# Fitting an antibody to a mixed surface on CPE1444

This site on the UPF0213 protein CPE1444 of Clostridium perfringens posed a problem of mixed chemistry. Its strands carried aromatic and aliphatic side chains close to glutamates and serines, so a binder had to cover greasy surface while compensating polar groups for the water they lost.

The target sequence was: MNYVYILKCKDESLYTGWTNNLEKRIKAHNNGCGAKYTRGRGPVKLVYFEFFENKREAQSREYYIKKLTRNQKLQLISSKSIKEENYEKEINL

The starting antibody Fv was: VH: QVQLVQSGAEVKKPGASVKVSCKASGYNFREALTHWVRQAPGQGLEWMGYILALEGNAKYNEKFKGKATMTSDTSASTAYMELSSLRSDDTAVYYCARVLGHAQPMDYWGQGTTVTVSS VL: DIVMTQSPSTLSASVGDRVTITCKASQSVGNYLAWYQQKPGKAPKLLISDATKLRSGVPSRFSGSGSGTEFTLTISSLQPDDFATYFCQQYNVLPNTFGQGTKLEIK

Predicted structure:
Amino acid sequence: MNYVYILKCKDESLYTGWTNNLEKRIKAHNNGCGAKYTRGRGPVKLVYFEFFENKREAQSREYYIKKLTRNQKLQLISSKSIKEENYEKEINL
Amino acid sequence: QVQLVQSGAEVKKPGASVKVSCKASGYNFREALTHWVRQAPGQGLEWMGYILALEGNAKYNEKFKGKATMTSDTSASTAYMELSSLRSDDTAVYYCARVLGHAQPMDYWGQGTTVTVSS
Amino acid sequence: DIVMTQSPSTLSASVGDRVTITCKASQSVGNYLAWYQQKPGKAPKLLISDATKLRSGVPSRFSGSGSGTEFTLTISSLQPDDFATYFCQQYNVLPNTFGQGTKLEIK
């Protein structure tokens, strides 16, 4: 099982990662053991994730999402694009 | 073997409430989304919302905000949907479905729960 | 909300026929489209995801094509088990929306 996910940090910054265990990874981030970027920015909240059976697909998708701007990530996370119509693309959900 | 088993059929009067359950097995309930879909008699499918058990949060179709309340019990691997202030046009079959992540399809469905609202 | 329109609403066909069902979105959904099969009294079953990806265990006579606003489900040689109602569903944006269904009938 492979997940690509986006976390929202306490300071409202967004972190993109890949894991084979969502719950364990989120706990690691909140315990300061998840990633250098999220250390000291906890607690983190899972705001978006996608499932992949293939590890290479997950890693490719993670690379793509990491290159998105903050606004593009917010659009991907958004469950409704009414107020952000100019950013409506292949958005989530 | 992934399975979603829903609670049985309900007959209710207008103004009552109903709570439908959806028990998941064969997968990690906490790491998946549970979506709810309704189908009125002779009609198509309508998305109602989802719950993410890991975070304990729900997202609703605006049409059903205030009508539907989605919750979960992670220790029982069970999702719930409560419908309040029932009306005759709430008569439908209600399905739960697993979605493995955001922007992904419904790959396993519960058998459906028929809710009948009659005066 | 993205409106999903299926055509035809009802399709009569014989075993062995090739059938095509279309689904049109009111605005682009990329490739975030699924096809479901539903038999009377039963839950829908996922056939195709991401417009073209056949689900494991679904017969290869089923295929999906299209992107953006127009999508097609094709059954290359109808079998008796295929008489059912078919729905498309977009999952690009919330609320997710379904087509109104296409009922595939014998004869």
């Amino acid at each position: 099982m492979n997940y690509v996910y986006i976390l929202k940090c306490k300071d409202e910054s967004l972190y993109t990662g890949w894991t084979n265990n969502l719950e364990k990874r989120i706990k690691a981030h909140n315990n300061g053991c998840g990633a250098k970027y999220t250390r000291g920015r906890g607690p983190v909240k899972l705001v978006y994730f996608e499932f992949f059976e293939n590890k290479r697909e997950a890693q490719s998708r993670e690379y793509y999402i990491k290159k998105l701007t903050r606004n593009q990530k917010l659009q991907l996370i958004s469950s409704k694009s009414i107020k952000e119509e100019n950013y409506e693309k292949e958005i989530n959900l | 073997q992934v399975q979603l088993v829903q609670s049985g059929a309900e007959v209710k009067k207008p103004g009552a409430s109903v709570k439908v359950s959806c028990k998941a097995s064969g997968y990690n309930f906490r790491e998946a989304l549970t979506h709810w879909v309704r189908q009125a008699p002779g009609q198509g499918l309508e998305w109602m919302g989802y719950i993410l058990a890991l975070e304990g949060n729900a997202k609703y179709n605006e049409k059903f905000k205030g009508k539907a309340t989605m919750t979960s019990d992670t220790s029982a691997s069970t999702a719930y949907m409560e419908l309040s202030s029932l009306r005759s046009d709430d008569t439908a079959v209600y399905y739960c479905a697993r979605v493995l992540g955001h922007a992904q399809p419904m790959d396993y469905w519960g058998q459906g729960t028929t809710v009948t609202v009659s005066s | 909300d993205i409106v999903m329109t299926q055509s035809p609403s009802t399709l009569s066909a014989s075993v062995g026929d090739r059938v095509t069902i279309t689904c049109k979105a009111s605005q682009s959904v990329g490739n975030y489209l699924a096809w479901y099969q539903q038999k009377p009294g039963k839950a829908p079953k996922l056939l195709i995801s991401d417009a073209t990806k056949l689900r494991s265990g679904v017969p290869s006579r089923f295929s999906g094509s299209g992107s953006g606003t127009e999508f097609t489900l094709t059954i290359s040689s109808l079998q008796p088990d295929d008489f059912a109602t078919y729905f498309c569903q977009q999952y690009n944006v919330l609320p997710n929306t379904f087509g109104q269904g296409t009922k595939l009938e014998i004869k």

Structures were computed rather than measured, as was every verdict on whether binding rose, fell or held. Each variant was built on and compared with the baseline, the best design up to that point. Binder residues are labelled heavy or light and numbered sequentially along each chain; unlabelled residues belong to the target.

## 1. Heavy 55 and 104, light 93

The first variant had leucine in place of heavy Glu55, asparagine in place of heavy Gln104 and isoleucine in place of light Val93. The glutamate had packed against Leu46 and hydrogen-bonded to its backbone, the glutamine had touched Glu50 and Phe51 and bonded to the latter's backbone, and the valine had lacked a steady partner.

Predicted binding was slightly stronger, and this became the baseline. In a shifted pose, the leucine retained the Leu46 packing, the asparagine kept the Phe51 bond and the isoleucine reached Ser79. Nonpolar contact apparently sufficed at Leu46.

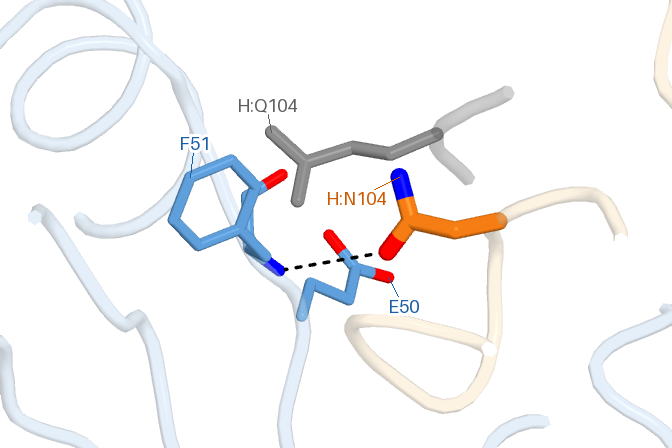
Asparagine (new, orange) in place of heavy Gln104 (old, gray), with target Glu50 and Phe51 in blue. In every panel, a dashed line is a polar contact in that particular model; a bond that most other predictions lack is treated as absent in the text.

## 2. Heavy 28 and 104

Isoleucine in place of heavy Asn28, which had no steady contact, accompanied histidine in place of heavy Asn104, which bonded to the Phe51 backbone. By the model, this variant was far less likely to bind. No reliable pose emerged; possibly the ring could not reproduce the amide's bonding geometry.

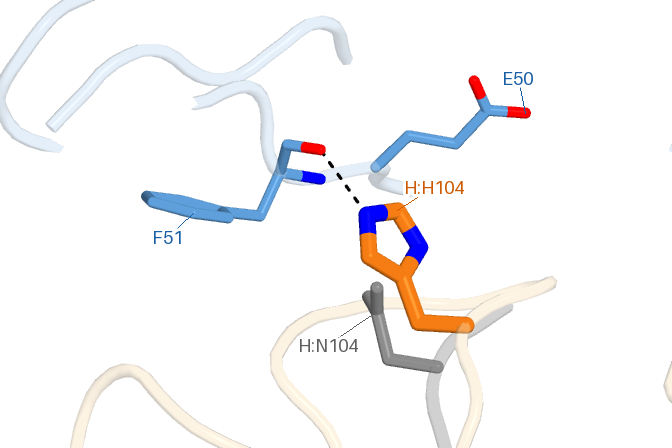
Histidine in place of heavy Asn104, with Glu50 and Phe51.

## 3. Heavy 52 and 102

Threonine went in place of heavy Leu52, which lay against Phe49, and glutamine in place of heavy His102, which touched Tyr48 and Phe49 and bonded to the Phe49 backbone through both main chain and side chain. The pair was predicted to destabilize the complex slightly. Both positions lost their Phe49 packing, but the glutamine preserved the bonds to that residue, perhaps limiting the cost.

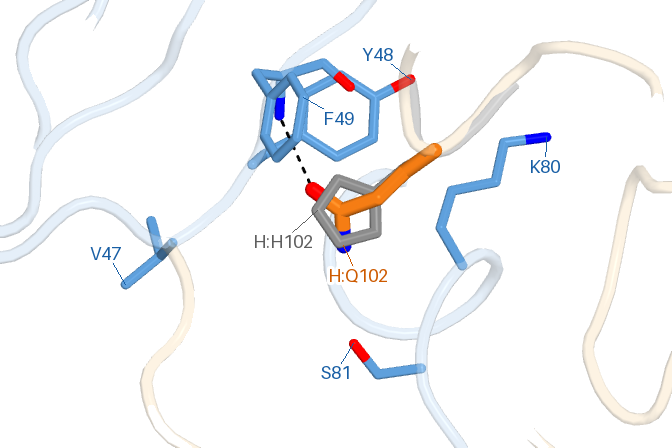
Glutamine in place of heavy His102, with Tyr48, Phe49 and Lys80.

## 4. Heavy 31, 54 and 101

This variant had leucine in place of heavy Glu31, methionine in place of heavy Leu54 and threonine in place of heavy Gly101. The glutamate had bonded to Tyr3 and the backbone of Leu22 and Glu23, the old leucine had covered those helix residues, and the glycine had grazed Phe49 through Phe51. Predicted binding was much weaker, with no dependable pose. Lost hydrogen bonds or crowding at the strand could have been responsible.

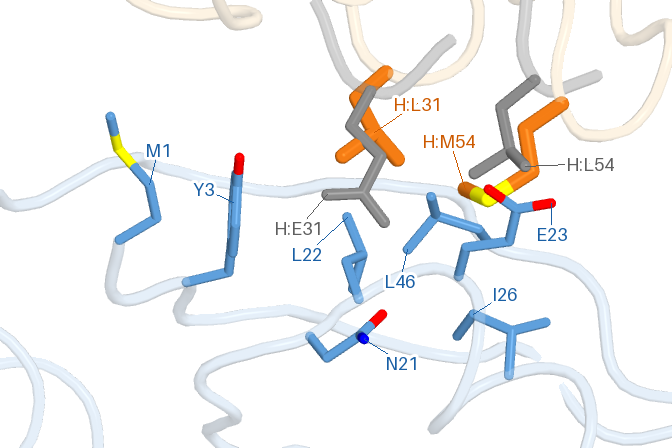
Leucine in place of heavy Glu31 and methionine in place of heavy Leu54, with Tyr3, Leu22 and Glu23.

## 5. Heavy 57, light 31

Valine in place of heavy Asn57, which lacked a steady partner, came with serine in place of light Asn31, which brushed Glu88. Predicted binding was essentially unchanged, and the baseline stood. The valine and heavy Lys59 met Leu93, but contact with a possibly mobile chain end may have been worth little.

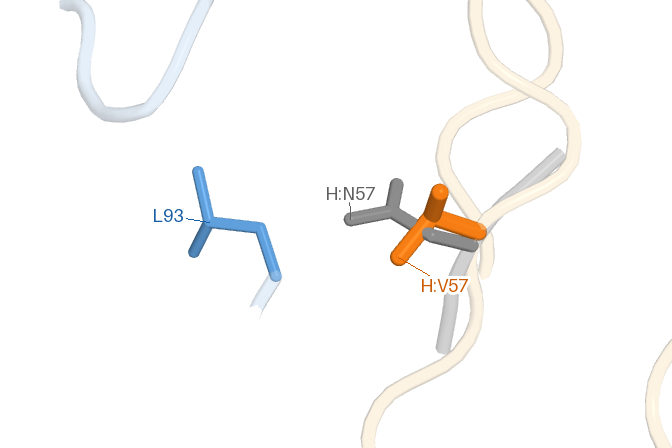
Valine in place of heavy Asn57, with target Leu93.

## 6. Heavy 102, light 30

Isoleucine was tried in place of heavy His102, the partner of Tyr48 and Phe49, with arginine in place of the unengaged light Gly30. A far weaker binder was expected, and it could not be placed with confidence. Isoleucine's side chain cannot hydrogen-bond, which may have mattered, although the arginine could also have contributed.

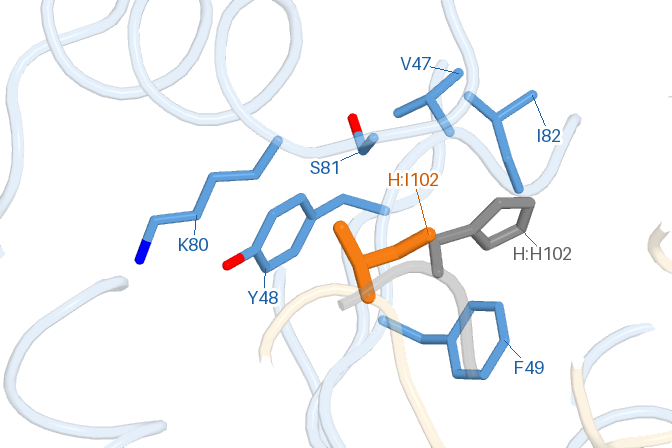
Isoleucine in place of heavy His102, with Tyr48 and Phe49.

## 7. Heavy 33 and 103

Phenylalanine went in place of heavy Leu33, which touched Phe49, and isoleucine in place of heavy Ala103, which touched Glu50. The swaps were predicted to stabilize the complex slightly and were kept. Both contacts survived a shift in pose, the isoleucine also reached Lys80, and light Lys53 formed a salt bridge with Glu57. The larger side chains plausibly filled the interface better.

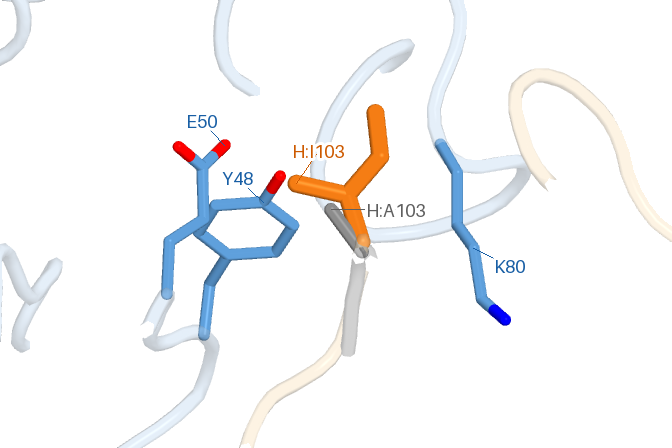
Isoleucine in place of heavy Ala103, with Tyr48, Glu50 and Lys80.

## 8. Heavy 57, light 53 and 92

The swaps were glutamate in place of the unengaged heavy Asn57, arginine in place of light Lys53, which paired with Glu57, and serine in place of light Asn92, which grazed Ser79 and Lys80. Predicted binding was stronger, and all three entered the baseline. Their contacts were unchanged and did not explain the gain.

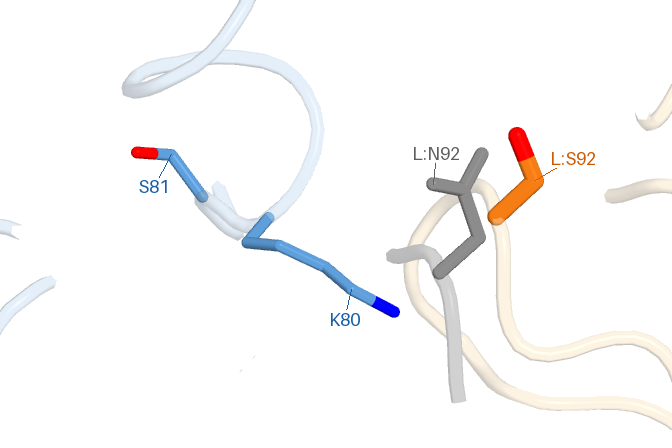
Serine in place of light Asn92, with Lys80 and Ser81.

## 9. Heavy 56 and 100

Aspartate in place of heavy Gly56, which brushed Ile91, accompanied tryptophan in place of heavy Leu100, which rested against Met1 and Phe51. The model made binding much less likely and gave no trustworthy pose. The indole may have been too bulky, or the loop may have needed glycine's flexibility.

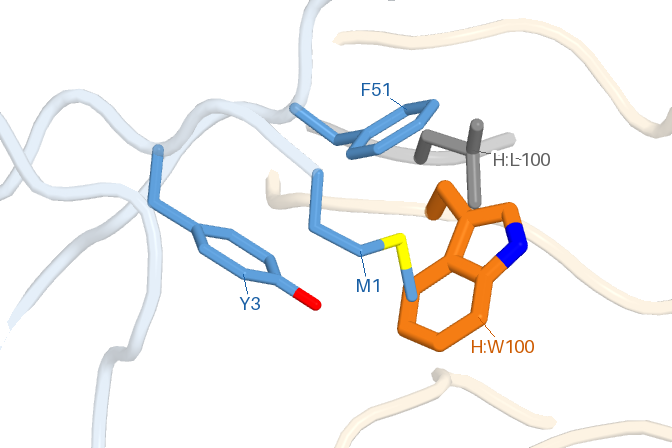
Tryptophan in place of heavy Leu100, with Met1, Tyr3 and Phe51.

## 10. Heavy 103, light 94

Phenylalanine stood in place of heavy Ile103, which touched Lys80, and tyrosine in place of light Leu94, which touched Lys80 and Ile82 and paired backbones with Ser79. Predicted binding was weaker. The phenylalanine reached more of the target, but the pose moved, the Ser79 bond vanished and the heavy His102 side chain released Phe49. The rings seemingly gained surface at the expense of better contacts.

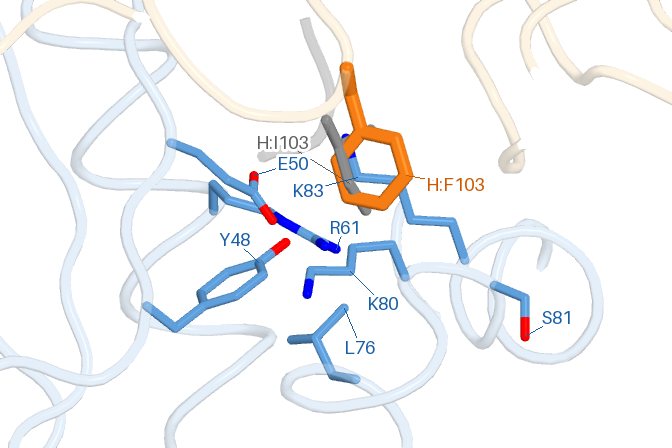
Phenylalanine in place of heavy Ile103, with Glu50, Leu76, Lys80 and Lys83.

## 11. Heavy 102, light 53

Valine in place of heavy His102, which bonded to Phe49, came with histidine in place of light Arg53, which paired with Glu57. Together they were predicted to destabilize the complex greatly. Backbone pairing with Phe49 persisted, but the side-chain bond and the salt bridge disappeared, and either loss could have mattered.

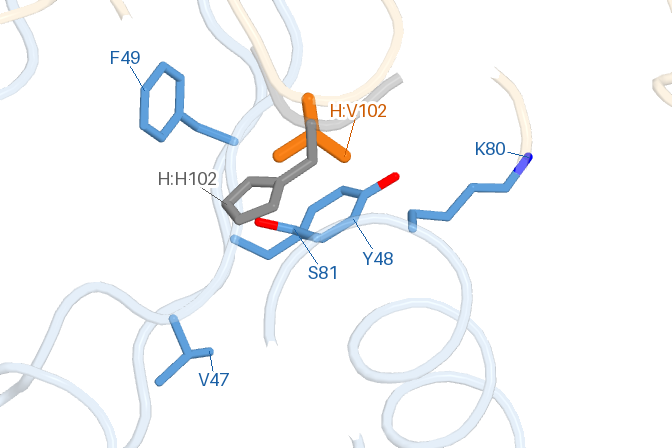
Valine in place of heavy His102, with Tyr48, Phe49, Lys80 and Ser81.

## 12. Heavy 30 and 56

This variant had phenylalanine in place of heavy Arg30, the salt-bridge partner of Glu23, and tyrosine in place of heavy Gly56, which skimmed Ile91. It was expected to be a much weaker binder. Its pose was uncertain, but removing the charge or again replacing the glycine was a plausible cause.

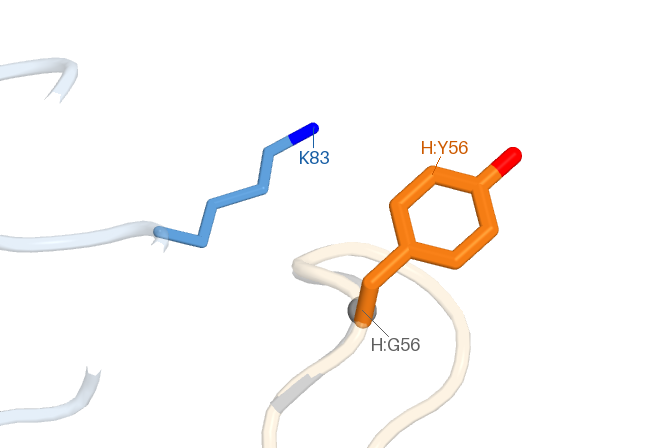
Tyrosine in place of heavy Gly56, with Lys83, the old binder overlaid on the new pose.

## 13. Heavy 54 and 55, light 94

Phenylalanine went in place of heavy Leu54, alanine in place of heavy Leu55 and lysine in place of light Leu94. The first leucine had touched Leu22, Glu23, Leu46 and Leu93, the second Leu46, and the third Ser79, Lys80 and Ile82. Predicted binding weakened. The phenylalanine held Glu23 and Leu46, but the alanine lost contact and the lysine only grazed Ser79, suggesting that the leucines had fitted better.

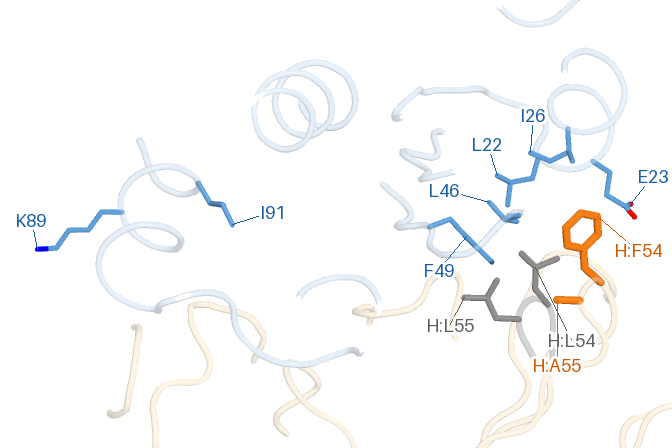
Phenylalanine in place of heavy Leu54 and alanine in place of heavy Leu55, with Leu22, Glu23 and Leu46.

## 14. Light 53 and 93

Lysine returned in place of light Arg53, the partner of Glu57, alongside glutamine in place of light Ile93, which brushed Ser79 and Lys80. By the model, binding was about as likely, and neither swap was kept. The salt bridge persisted and the glutamine bonded to Ser81, so either cation appeared serviceable opposite Glu57.

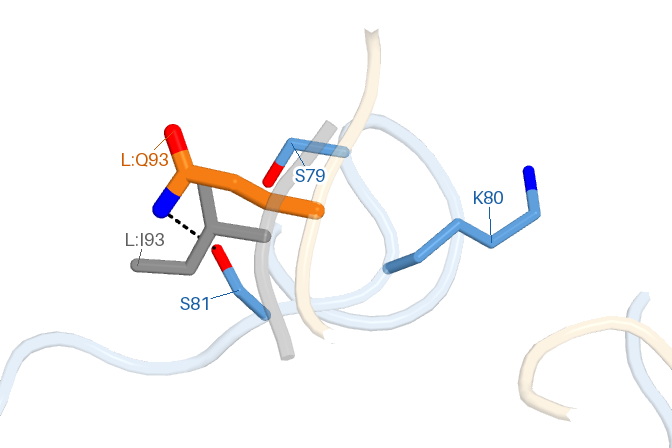
Glutamine in place of light Ile93, with Ser79, Lys80 and Ser81.

## 15. Heavy 55 and 102

Alanine in place of heavy Leu55, which covered Leu46, was paired with asparagine in place of heavy His102, which lay against Tyr48 and Phe49. Predicted binding was far weaker. The asparagine kept the bonds to Phe49 but not the packing against it, and the alanine lost Leu46. Hydrogen bonds alone were apparently insufficient.

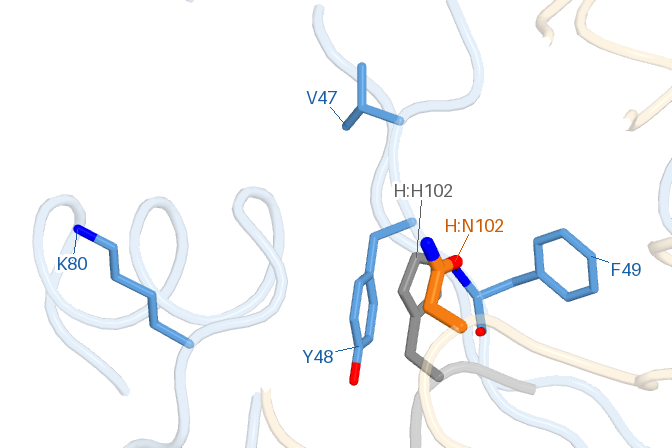
Asparagine in place of heavy His102, with Tyr48 and Phe49.

## 16. Heavy 31, light 32 and 91

This variant carried tyrosine in place of heavy Glu31, tryptophan in place of light Tyr32 and glutamate in place of light Tyr91. The originals had bonded to the Glu23 backbone, Arg61 and Lys80, respectively. A weaker binder was expected. The new tyrosine removed a like-charge contact and bonded to Glu23, but heavy Arg30 lost its salt bridge, and the Arg61 and Lys80 bonds disappeared. Those losses probably outweighed the relief.

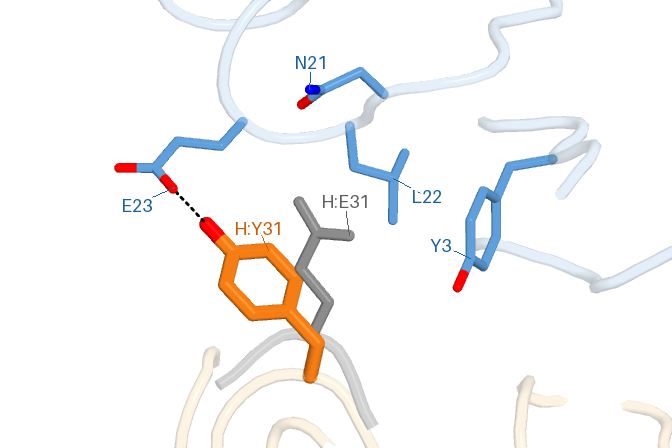
Tyrosine in place of heavy Glu31, with Leu22 and Glu23.

## 17. Heavy 52 and 106

Valine went in place of heavy Leu52, which touched Phe49, and serine in place of heavy Met106, which had no steady contact. The pair was predicted to stabilize the complex and joined the baseline. The valine only grazed Phe49, against which heavy Leu55 now packed, while light Arg53 touched Glu53 and light Arg55 formed a salt bridge with it. The smaller residues may have helped indirectly by letting others settle.

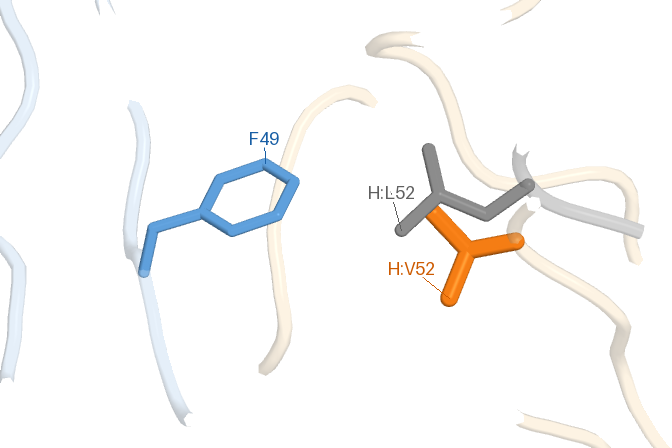
Valine in place of heavy Leu52, with Phe49.

## 18. Heavy 102, light 93 and 94

Phenylalanine in place of heavy His102, which bonded to Phe49, came with aspartate in place of both light Ile93 and light Leu94, which touched Ser81 and Ser79, respectively. This variant was far less likely to bind, by the model. The aspartates formed salt bridges with Lys83 and Lys80, but the Ser79 backbone pairing and the side-chain bond to Phe49 were lost. The new ion pairs seemed to be poor compensation.

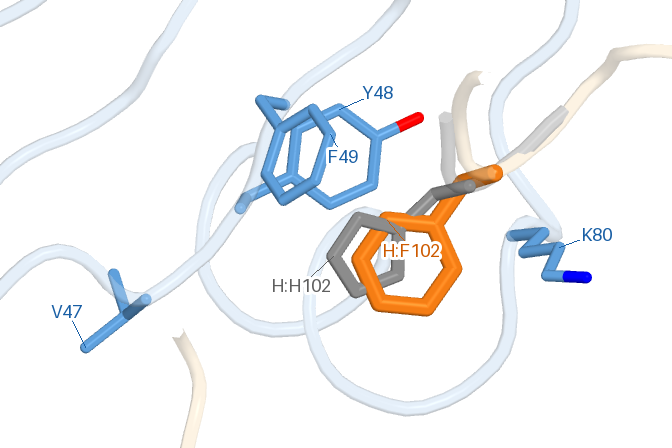
Phenylalanine in place of heavy His102, with Tyr48, Phe49 and Lys80.

## 19. Heavy 104, light 93

Tyrosine stood in place of heavy Asn104, which packed against and bonded to Phe51, and threonine in place of light Ile93, which touched Ser81. Predicted binding was weaker. The threonine met Glu85, while the tyrosine bonded to Glu53 instead of the Phe51 backbone, which a compact amide probably suited better.

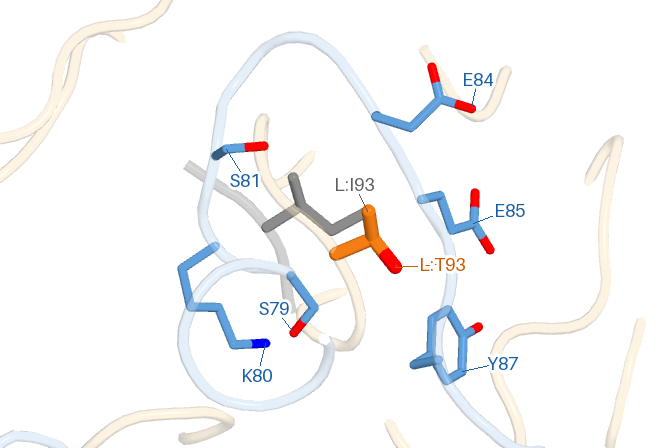
Threonine in place of light Ile93, with Ser81 and Glu85.

## What the predictions favored

Variant 17 was the best design, with far stronger predicted binding than the start and a confidently modelled interface. It combined the swaps of variants 1, 7, 8 and 17.

Its sequence was: VH: QVQLVQSGAEVKKPGASVKVSCKASGYNFREAFTHWVRQAPGQGLEWMGYIVALLGEAKYNEKFKGKATMTSDTSASTAYMELSSLRSDDTAVYYCARVLGHINPSDYWGQGTTVTVSS VL: DIVMTQSPSTLSASVGDRVTITCKASQSVGNYLAWYQQKPGKAPKLLISDATRLRSGVPSRFSGSGSGTEFTLTISSLQPDDFATYFCQQYSILPNTFGQGTKLEIK

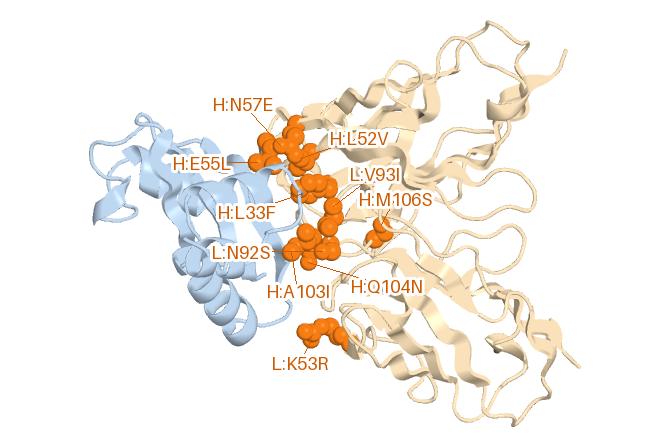
The final complex, with the target pale blue, the binder pale orange and side chains differing from the start as orange spheres.

Because swaps always came in groups, preferences at single positions remained inferences. The predictions favored hydrogen bonds to the target's strand backbone, from histidine at heavy 102 to Phe49 and from a small amide at heavy 104 to Phe51. Around these they favored nonpolar packing: phenylalanine at heavy 33 against Phe49, leucines at heavy 54 and 55 around Leu46, leucine at heavy 100 against Phe51, isoleucine at heavy 103 against Glu50, and leucine at light 94, pairing backbones with Ser79. Cations at heavy 30, light 53 and light 55 matched Glu23, Glu57 and Glu53, respectively, and heavy Glu31 bonded to the Glu23 backbone.

The predictions disfavored variants that replaced heavy His102 or heavy Gly56, shortened heavy Leu55 to alanine, put a charge at light 94, or introduced rings at heavy 100, 103 or 104. Added contacts seldom made up for losing the bonds to the backbone of Phe49, Phe51 or Ser79.